The binder covers a patch of β-strands and an adjoining loop on its target, a secretion system C-terminal sorting domain-containing protein from Bacteroidota. The strands offer mostly hydrophobic side chains along with an arginine, while the loop presents an isoleucine, a leucine and an aspartate. The binder itself is a helical minibinder of 69 residues.

Target sequence: MIKKLLCVMLFLLSYGWTEAQQIATTTDNPLPLEEQLSFYPNPAKEEVQLTNTTGDLVECTVFNILGDKVVSKSLASVQTDLSLEHVPSGVYIVAFYYKGQTITERLIKE

Starting binder sequence: SPERERLMRFLYSNLGEMMVRIKIETGKGEEAREIVKRAVREIEEARESPERAIAIFAKYYGELIALLQ

Modelled complex:
């Protein structure tokens, strides 16, 4: 009986820890950030259009899968062009940074 | 084959997301980088065997999870 209680307690602690970690920073925008920050096309060839409807400046960085920064762009407009002309074909991670939150998305460069 | 290329993109994208997460959330970016470098090399060597590629991925993904903790 005590082992089952310990398992339940460990599960509840893990659940609470996970929830606190996910929402600890900021939530002052009523729309989900994922709906306000995006890019297209994906897969991309030579260029992507970055969308920012937050009404604020957002920083965007493209990483390769080794965590190296490939290109960075400040998103001050609703639409911003980002050249990938010199970026090799492959898999990349796009990170948006806004008010202590980070959103990542996968990018395929052709 | 298209299926094999899709599998490789899936494996690499998951390694990359974990790499970036460790880099951003921890100070262990260099350790994660070395793990991902080995994982990519071994997965590429196993490209012709989806079963082996997935097994190698799972091994290194577990090592990356350990860095987040």
């Amino acid at each position: 009986m005590i082992k089952k209680l310990l398992c339940v307690m460990l599960f509840l602690l893990s659940y609470g820890w996970t929830e606190a970690q996910q929402i600890a920073t900021t939530t002052d925008n009523p729309l989900p950030l994922e709906e306000q920050l995006s890019f297209y096309p994906n897969p991309a060839k030579e260029e992507v259009q970055l969308t920012n409807t937050t009404g604020d400046l957002v920083e965007c960085t493209v990483f390769n899968i080794l965590g190296d920064k490939v290109v960075s762009k400040s998103l001050a407009s609703v639409q911003t062009d980002l050249s990938l002309e010199h970026v090799p074909s492959g898999v990349y991670i796009v990170a948006f940074y806004y008010k202590g939150q980070t959103i990542t998305e996968r990018l395929i460069k052709e | 084959s298209p299926e094999r290329e899709r599998l490789m993109r899936f494996l690499y994208s998951n390694l990359g997301e974990m790499m970036v997460r460790i880099k951003i959330e921890t100070g262990k970016g260099e350790e994660a980088r070395e793990i991902v470098k080995r994982a990519v090399r071994e997965i590429e060597e196993a490209r012709e065997s989806p079963e082996r590629a997935i097994a190698i991925f799972a091994k290194y993904y577990g090592e990356l999870i350990a860095l987040l903790q």

Helix 1 of the binder meets the target's strands at F63, V91, I93, Y97, R106 and I108, and helices 1 and 2 both engage the target's loop from I65 to D68. All structures and binding effects here are inferred by computation, not observed in experiments. Each round makes one or more replacements in the best binder so far, called the incumbent, and is judged against it.

Round 1 tests F10T/R33Y. Binder F10 only grazes target R106, whereas binder R33 rests on target L66, hydrogen-bonds to its backbone and forms a salt bridge with target D68. The variant ranks far worse and has no reliable placement on the target. Tyrosine cannot supply the salt bridge, which is a plausible cause, although F10T may share the blame.

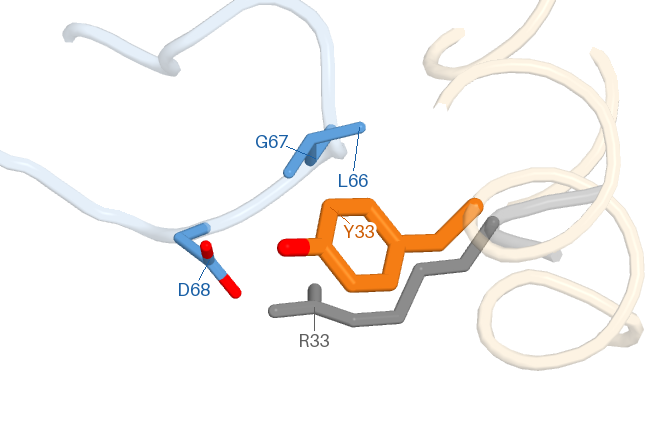
R33Y on the incumbent's pose near target L66, G67 and D68, with the old side chain gray, the new one orange and target residues blue. Dashes in these pictures mark polar contacts in a single prediction; the discussion ignores those that don't recur across predictions.

Round 2 combines G16I/R33Y. Binder G16, in helix 1, lightly brushes target I65 and I93, while R33 holds the target's loop as before. The pair is predicted to weaken binding greatly, and the bound arrangement becomes uncertain. Glycine may let the helix approach the target closely, leaving no room for isoleucine, but the loss of the arginine could also explain the result.

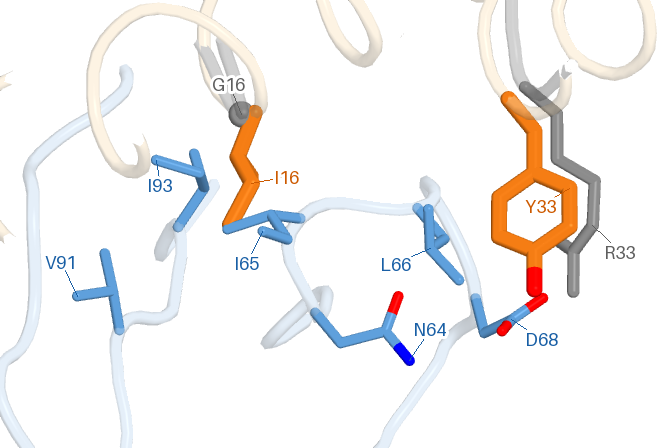
G16I/R33Y overlaid on the incumbent's pose, with target I65, L66, D68 and I93.

In round 3, Y12R replaces a helix 1 tyrosine that lies against target I65. The predicted effect is strongly negative, and no dependable complex emerges. Because this replacement stands alone, the loss can be assigned to position 12. An aromatic ring probably covers the hydrophobic isoleucine better than a flexible, charged side chain can.

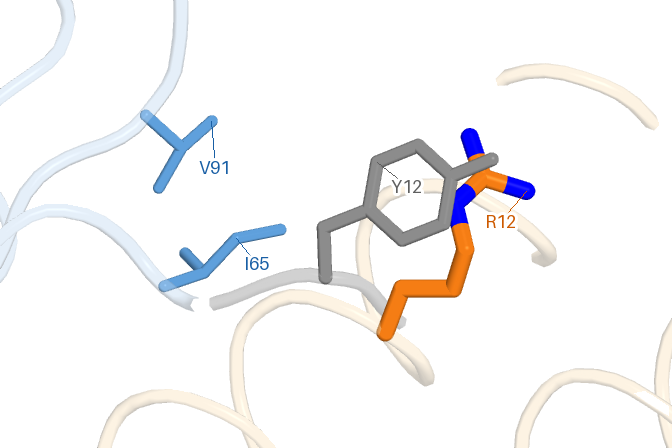
Y12R beside target I65 and V91.

Round 4 enlarges two valines with V20L/V36W. Binder V20 nestles against target F63 and I93, and binder V36 against target L66. This variant is predicted to bind far worse, and its position on the target is unresolved. Both new residues are hydrophobic, so the likely problem is size or shape at one or both sites.

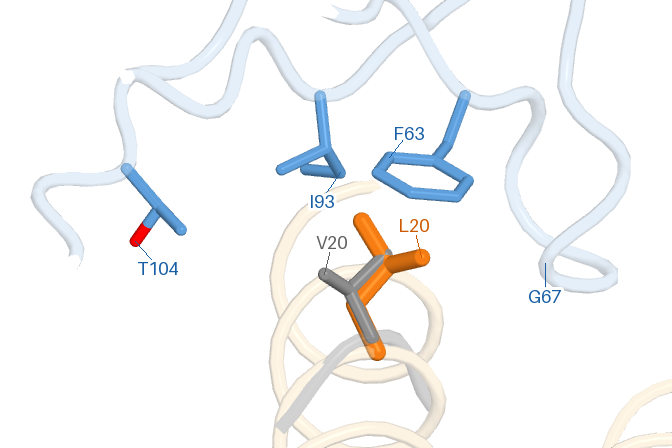
V20L on the incumbent's pose, among target F63, G67, I93 and T104.

Round 5 introduces E17Y/R33Y. Binder E17 contacts target I93 and forms a salt bridge with target R106, much as binder R33 pairs with target D68. The combination is predicted to be highly deleterious. The tyrosines cannot be placed with confidence, but neither can keep a salt bridge, so lost charge pairing is a reasonable explanation. The share due to E17Y is unknown.

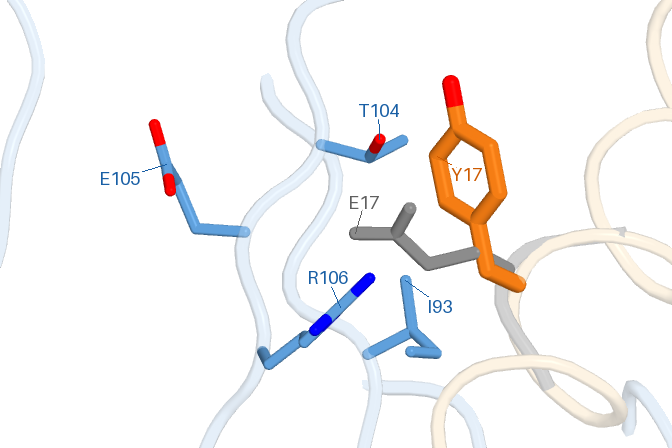
E17Y superimposed on the incumbent's pose, near target I93, T104, E105 and R106.

Round 6 makes the replacement K37W, at a helix 2 lysine that leans on target L66. The predicted effect is about neutral, and the starting design remains the incumbent. Tryptophan contacts the same leucine. Apparently either the lysine's hydrocarbon stem or an aromatic ring can serve here, with no clear reward for extra bulk.

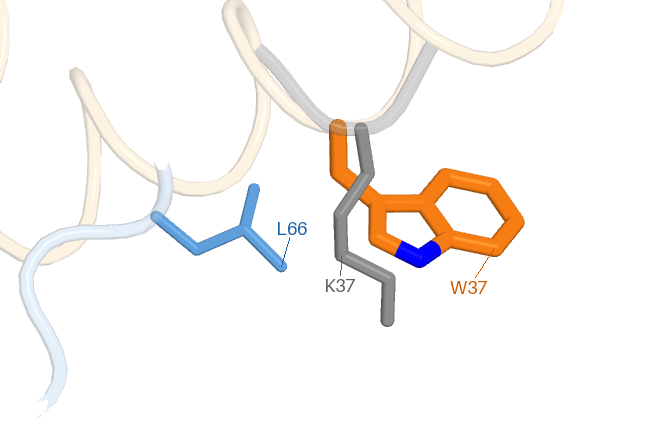
K37W next to target L66.

Round 7 applies G16I/M19Y to helix 1, where G16 sits just within reach of target I65 and I93, and M19 lies on target L66. The design ranks far worse, with no well-defined binding mode. Both variants containing G16I have fared poorly, which fits a need for a small residue. Neither isolates it, however, and a rigid tyrosine may also fit less well than the pliable methionine.

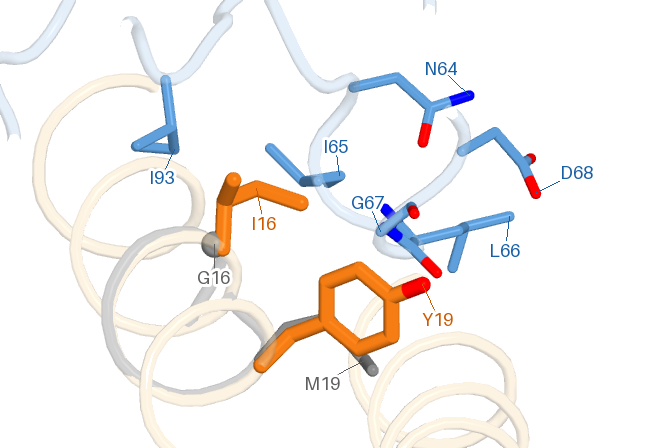
G16I/M19Y on the incumbent's pose, with target I65, L66, G67 and I93.

In round 8, S13T adds a methyl group to a binder serine that sits against target R106. This is predicted to weaken binding sharply, and the binder no longer has a convincing placement. Threonine keeps the hydroxyl but branches close to the backbone, so it may crowd a tight contact or suit the helix less well.

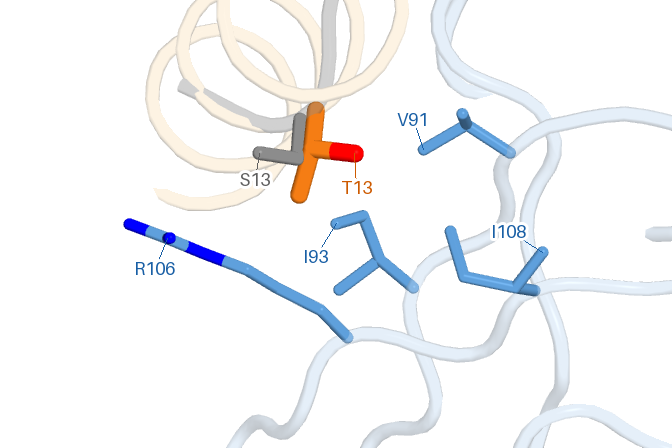
S13T overlaid on the incumbent's pose, near target V91, I93, R106 and I108.

Round 9 reverses a charge with E30R, at a helix 2 glutamate that has no consistent contact with the target. The variant ranks better and becomes the incumbent. The arginine makes no lasting contact either, so contacts do not explain the gain. Longer-range electrostatics or an effect on the binder's own fold may contribute.

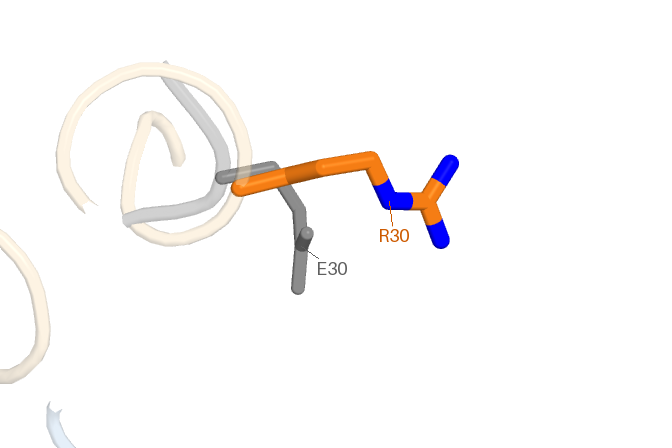
E30R, with no target residue close enough to be drawn.

Round 10 adds R33K to the design carrying E30R. The binder's R33 engages the side chain and backbone of target L66 and the charge of target D68. The lysine variant is predicted to bind worse and is set aside. It keeps the packing and the salt bridge but loses the backbone hydrogen bond. Positive charge alone therefore seems insufficient: arginine's broad guanidinium group can serve the aspartate and the backbone at once.

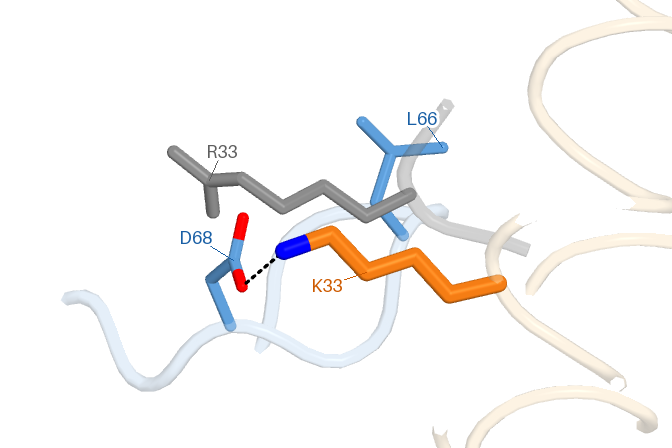
R33K beside target L66 and D68.

Round 11 tries Y12R/K37Q, changing the binder residues that touch target I65 and L66, respectively. The predicted effect is large and negative, and the new contacts cannot be assigned. Y12R was damaging alone, while position 37 tolerated tryptophan, so removal of the tyrosine is the likelier cause.

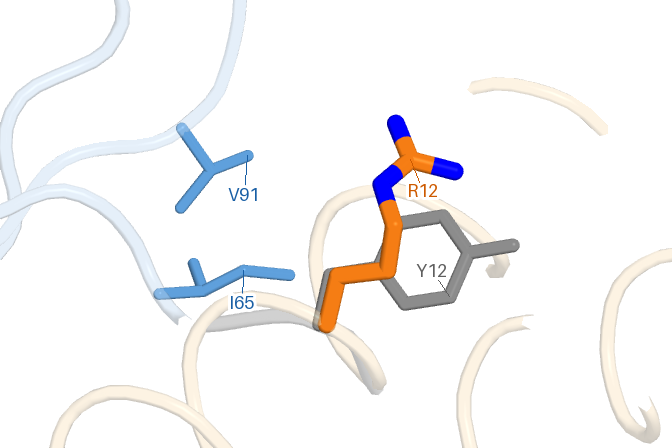
Y12R on the incumbent's pose, with target I65 and V91.

Round 12 alters neighbours in helix 1 with R9E/F10Y. Binder R9 lies across target V91 and I108, and F10 has only a glancing contact with target R106. Together the replacements are predicted to strengthen binding, and both join E30R in the incumbent. Binder E9 rests on target V91, while Y10 still only skims target R106. No added contact accounts for the gain. Glutamate may be more compatible with that positively charged target residue, but the two replacements cannot be separated.

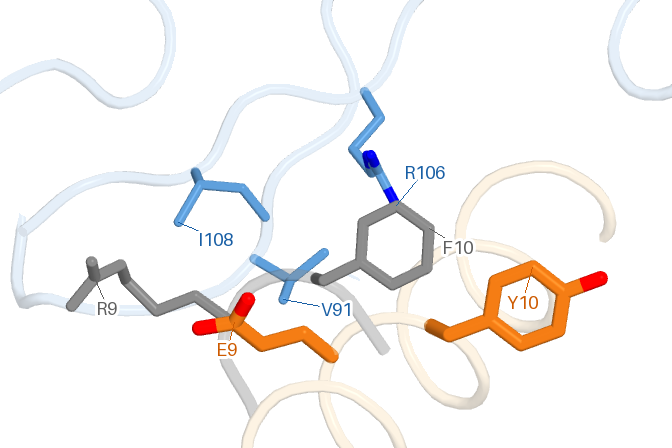
R9E/F10Y near target V91, R106 and I108.

Round 13 tests N14Y/E25R. Binder N14 hydrogen-bonded to target R106 in the starting design, but in the incumbent neither it nor E25 maintains a target contact. The variant ranks far worse. Its Y14 both hydrogen-bonds to target R106 and lies against it, so these contacts do not explain the decline. The larger ring or the charge reversal at position 25 may carry a cost elsewhere.

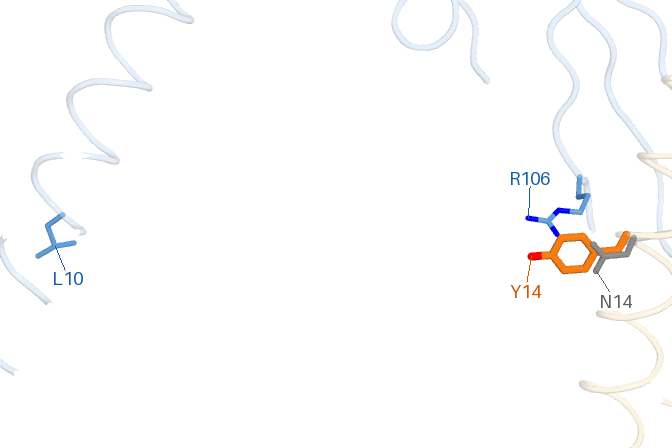
N14Y with target L10 and R106.

Round 14 shortens two side chains through I24A/E25D. Binder I24 presses against target Y97, while E25 has no regular partner on the target. Binding is predicted to be much weaker, and the complex is poorly defined. Alanine probably cannot reach far enough to cover the target's tyrosine, although aspartate, a poor helix former, could also unsettle helix 1.

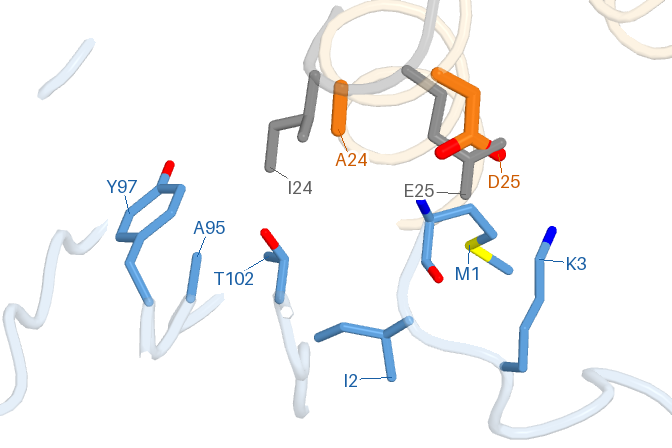
I24A/E25D on the incumbent's pose, with target residues including A95, Y97 and T102.

Round 15 pairs I24A/R33F, at the binder's contacts with target Y97 and with target L66 and D68. The pair is predicted to be severely deleterious, leaving no trustworthy bound structure. Phenylalanine offers neither a charge nor a side-chain hydrogen bond, and alanine gives up hydrophobic surface. Either loss, or both, could be responsible.

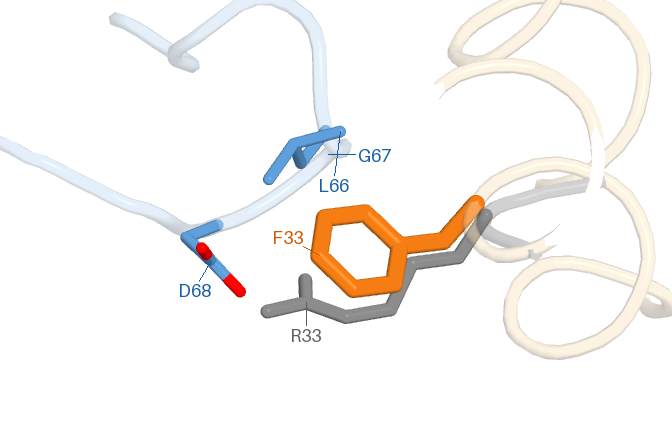
R33F overlaid on the incumbent's pose, near target L66, G67 and D68.

Round 16 makes E17R/E48P. In the incumbent, binder E17 no longer has its original salt bridge and only brushes target I93 and T104. E48 lies in a binder loop without persistent target contact. The predicted effect is positive, and the variant becomes the incumbent. The binder shifts on the target, with R17 lying against target I93 and hydrogen-bonding to the backbone of target T104. Arginine's long stem and polar tip plausibly suit this site, though proline may also help by stiffening the binder's loop.

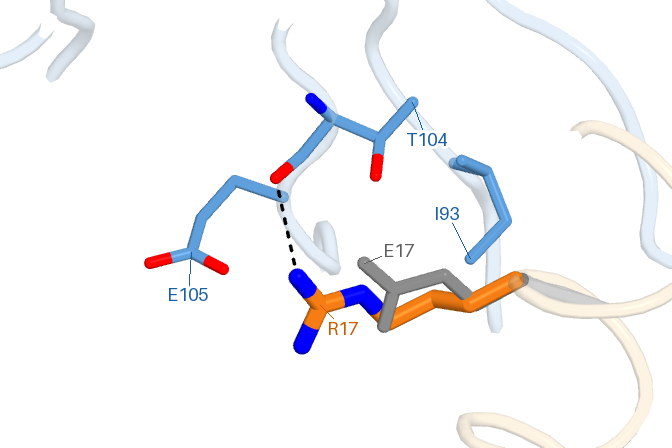
E17R, with the old binder laid onto the new pose, near target I93, T104 and E105.

The best design overall carries R9E/F10Y/E17R/E30R/E48P. It ranks far better than the starting design, and its interface is predicted with confidence. In this model, binder E9 contacts target I108 as well as V91, and binder Y12 reaches target V91 as well as I65.

Final binder sequence: SPERERLMEYLYSNLGRMMVRIKIETGKGREAREIVKRAVREIEEARPSPERAIAIFAKYYGELIALLQ

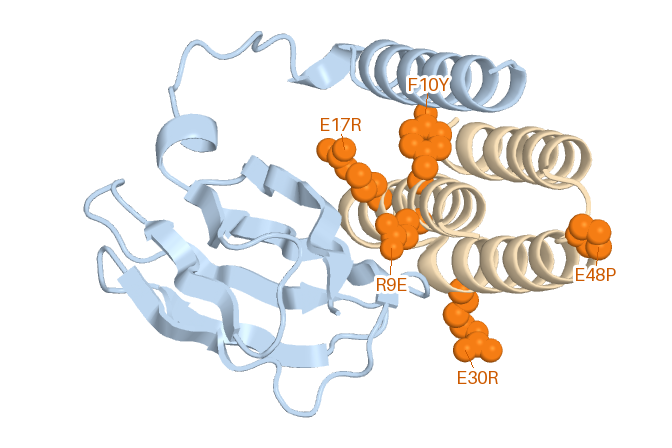
The final complex, with the target pale blue, the binder pale orange and side chains that differ from the start as orange spheres.

The predictions favor a binder that fits this target's hydrophobic surface closely. Along helix 1, that means an aromatic Y12 over target I65, a small S13 against target R106, a compact V20 on target F63 and I93, and a hydrophobic I24 on target Y97, with glycine retained at position 16. The evidence is most direct for positions 12 and 13, since the others were changed only in pairs.

At the target's loop, binder M19, V36 and K37 gather around L66, and position 37 also accepts tryptophan. Position 33 is best served by arginine, which combines a salt bridge to target D68 with a backbone hydrogen bond that lysine does not reproduce in the model. The predictions also favor E9 together with Y10, R17 together with P48, and R30 outside the direct interface.

The changes to avoid are those accompanying predicted losses: replacing Y12 or R33, branching at position 13 and, less certainly, enlarging positions 14, 16, 19, 20 or 36, trimming I24 or altering E25. On this surface, preserving a snug fit appears to matter more than adding bulk.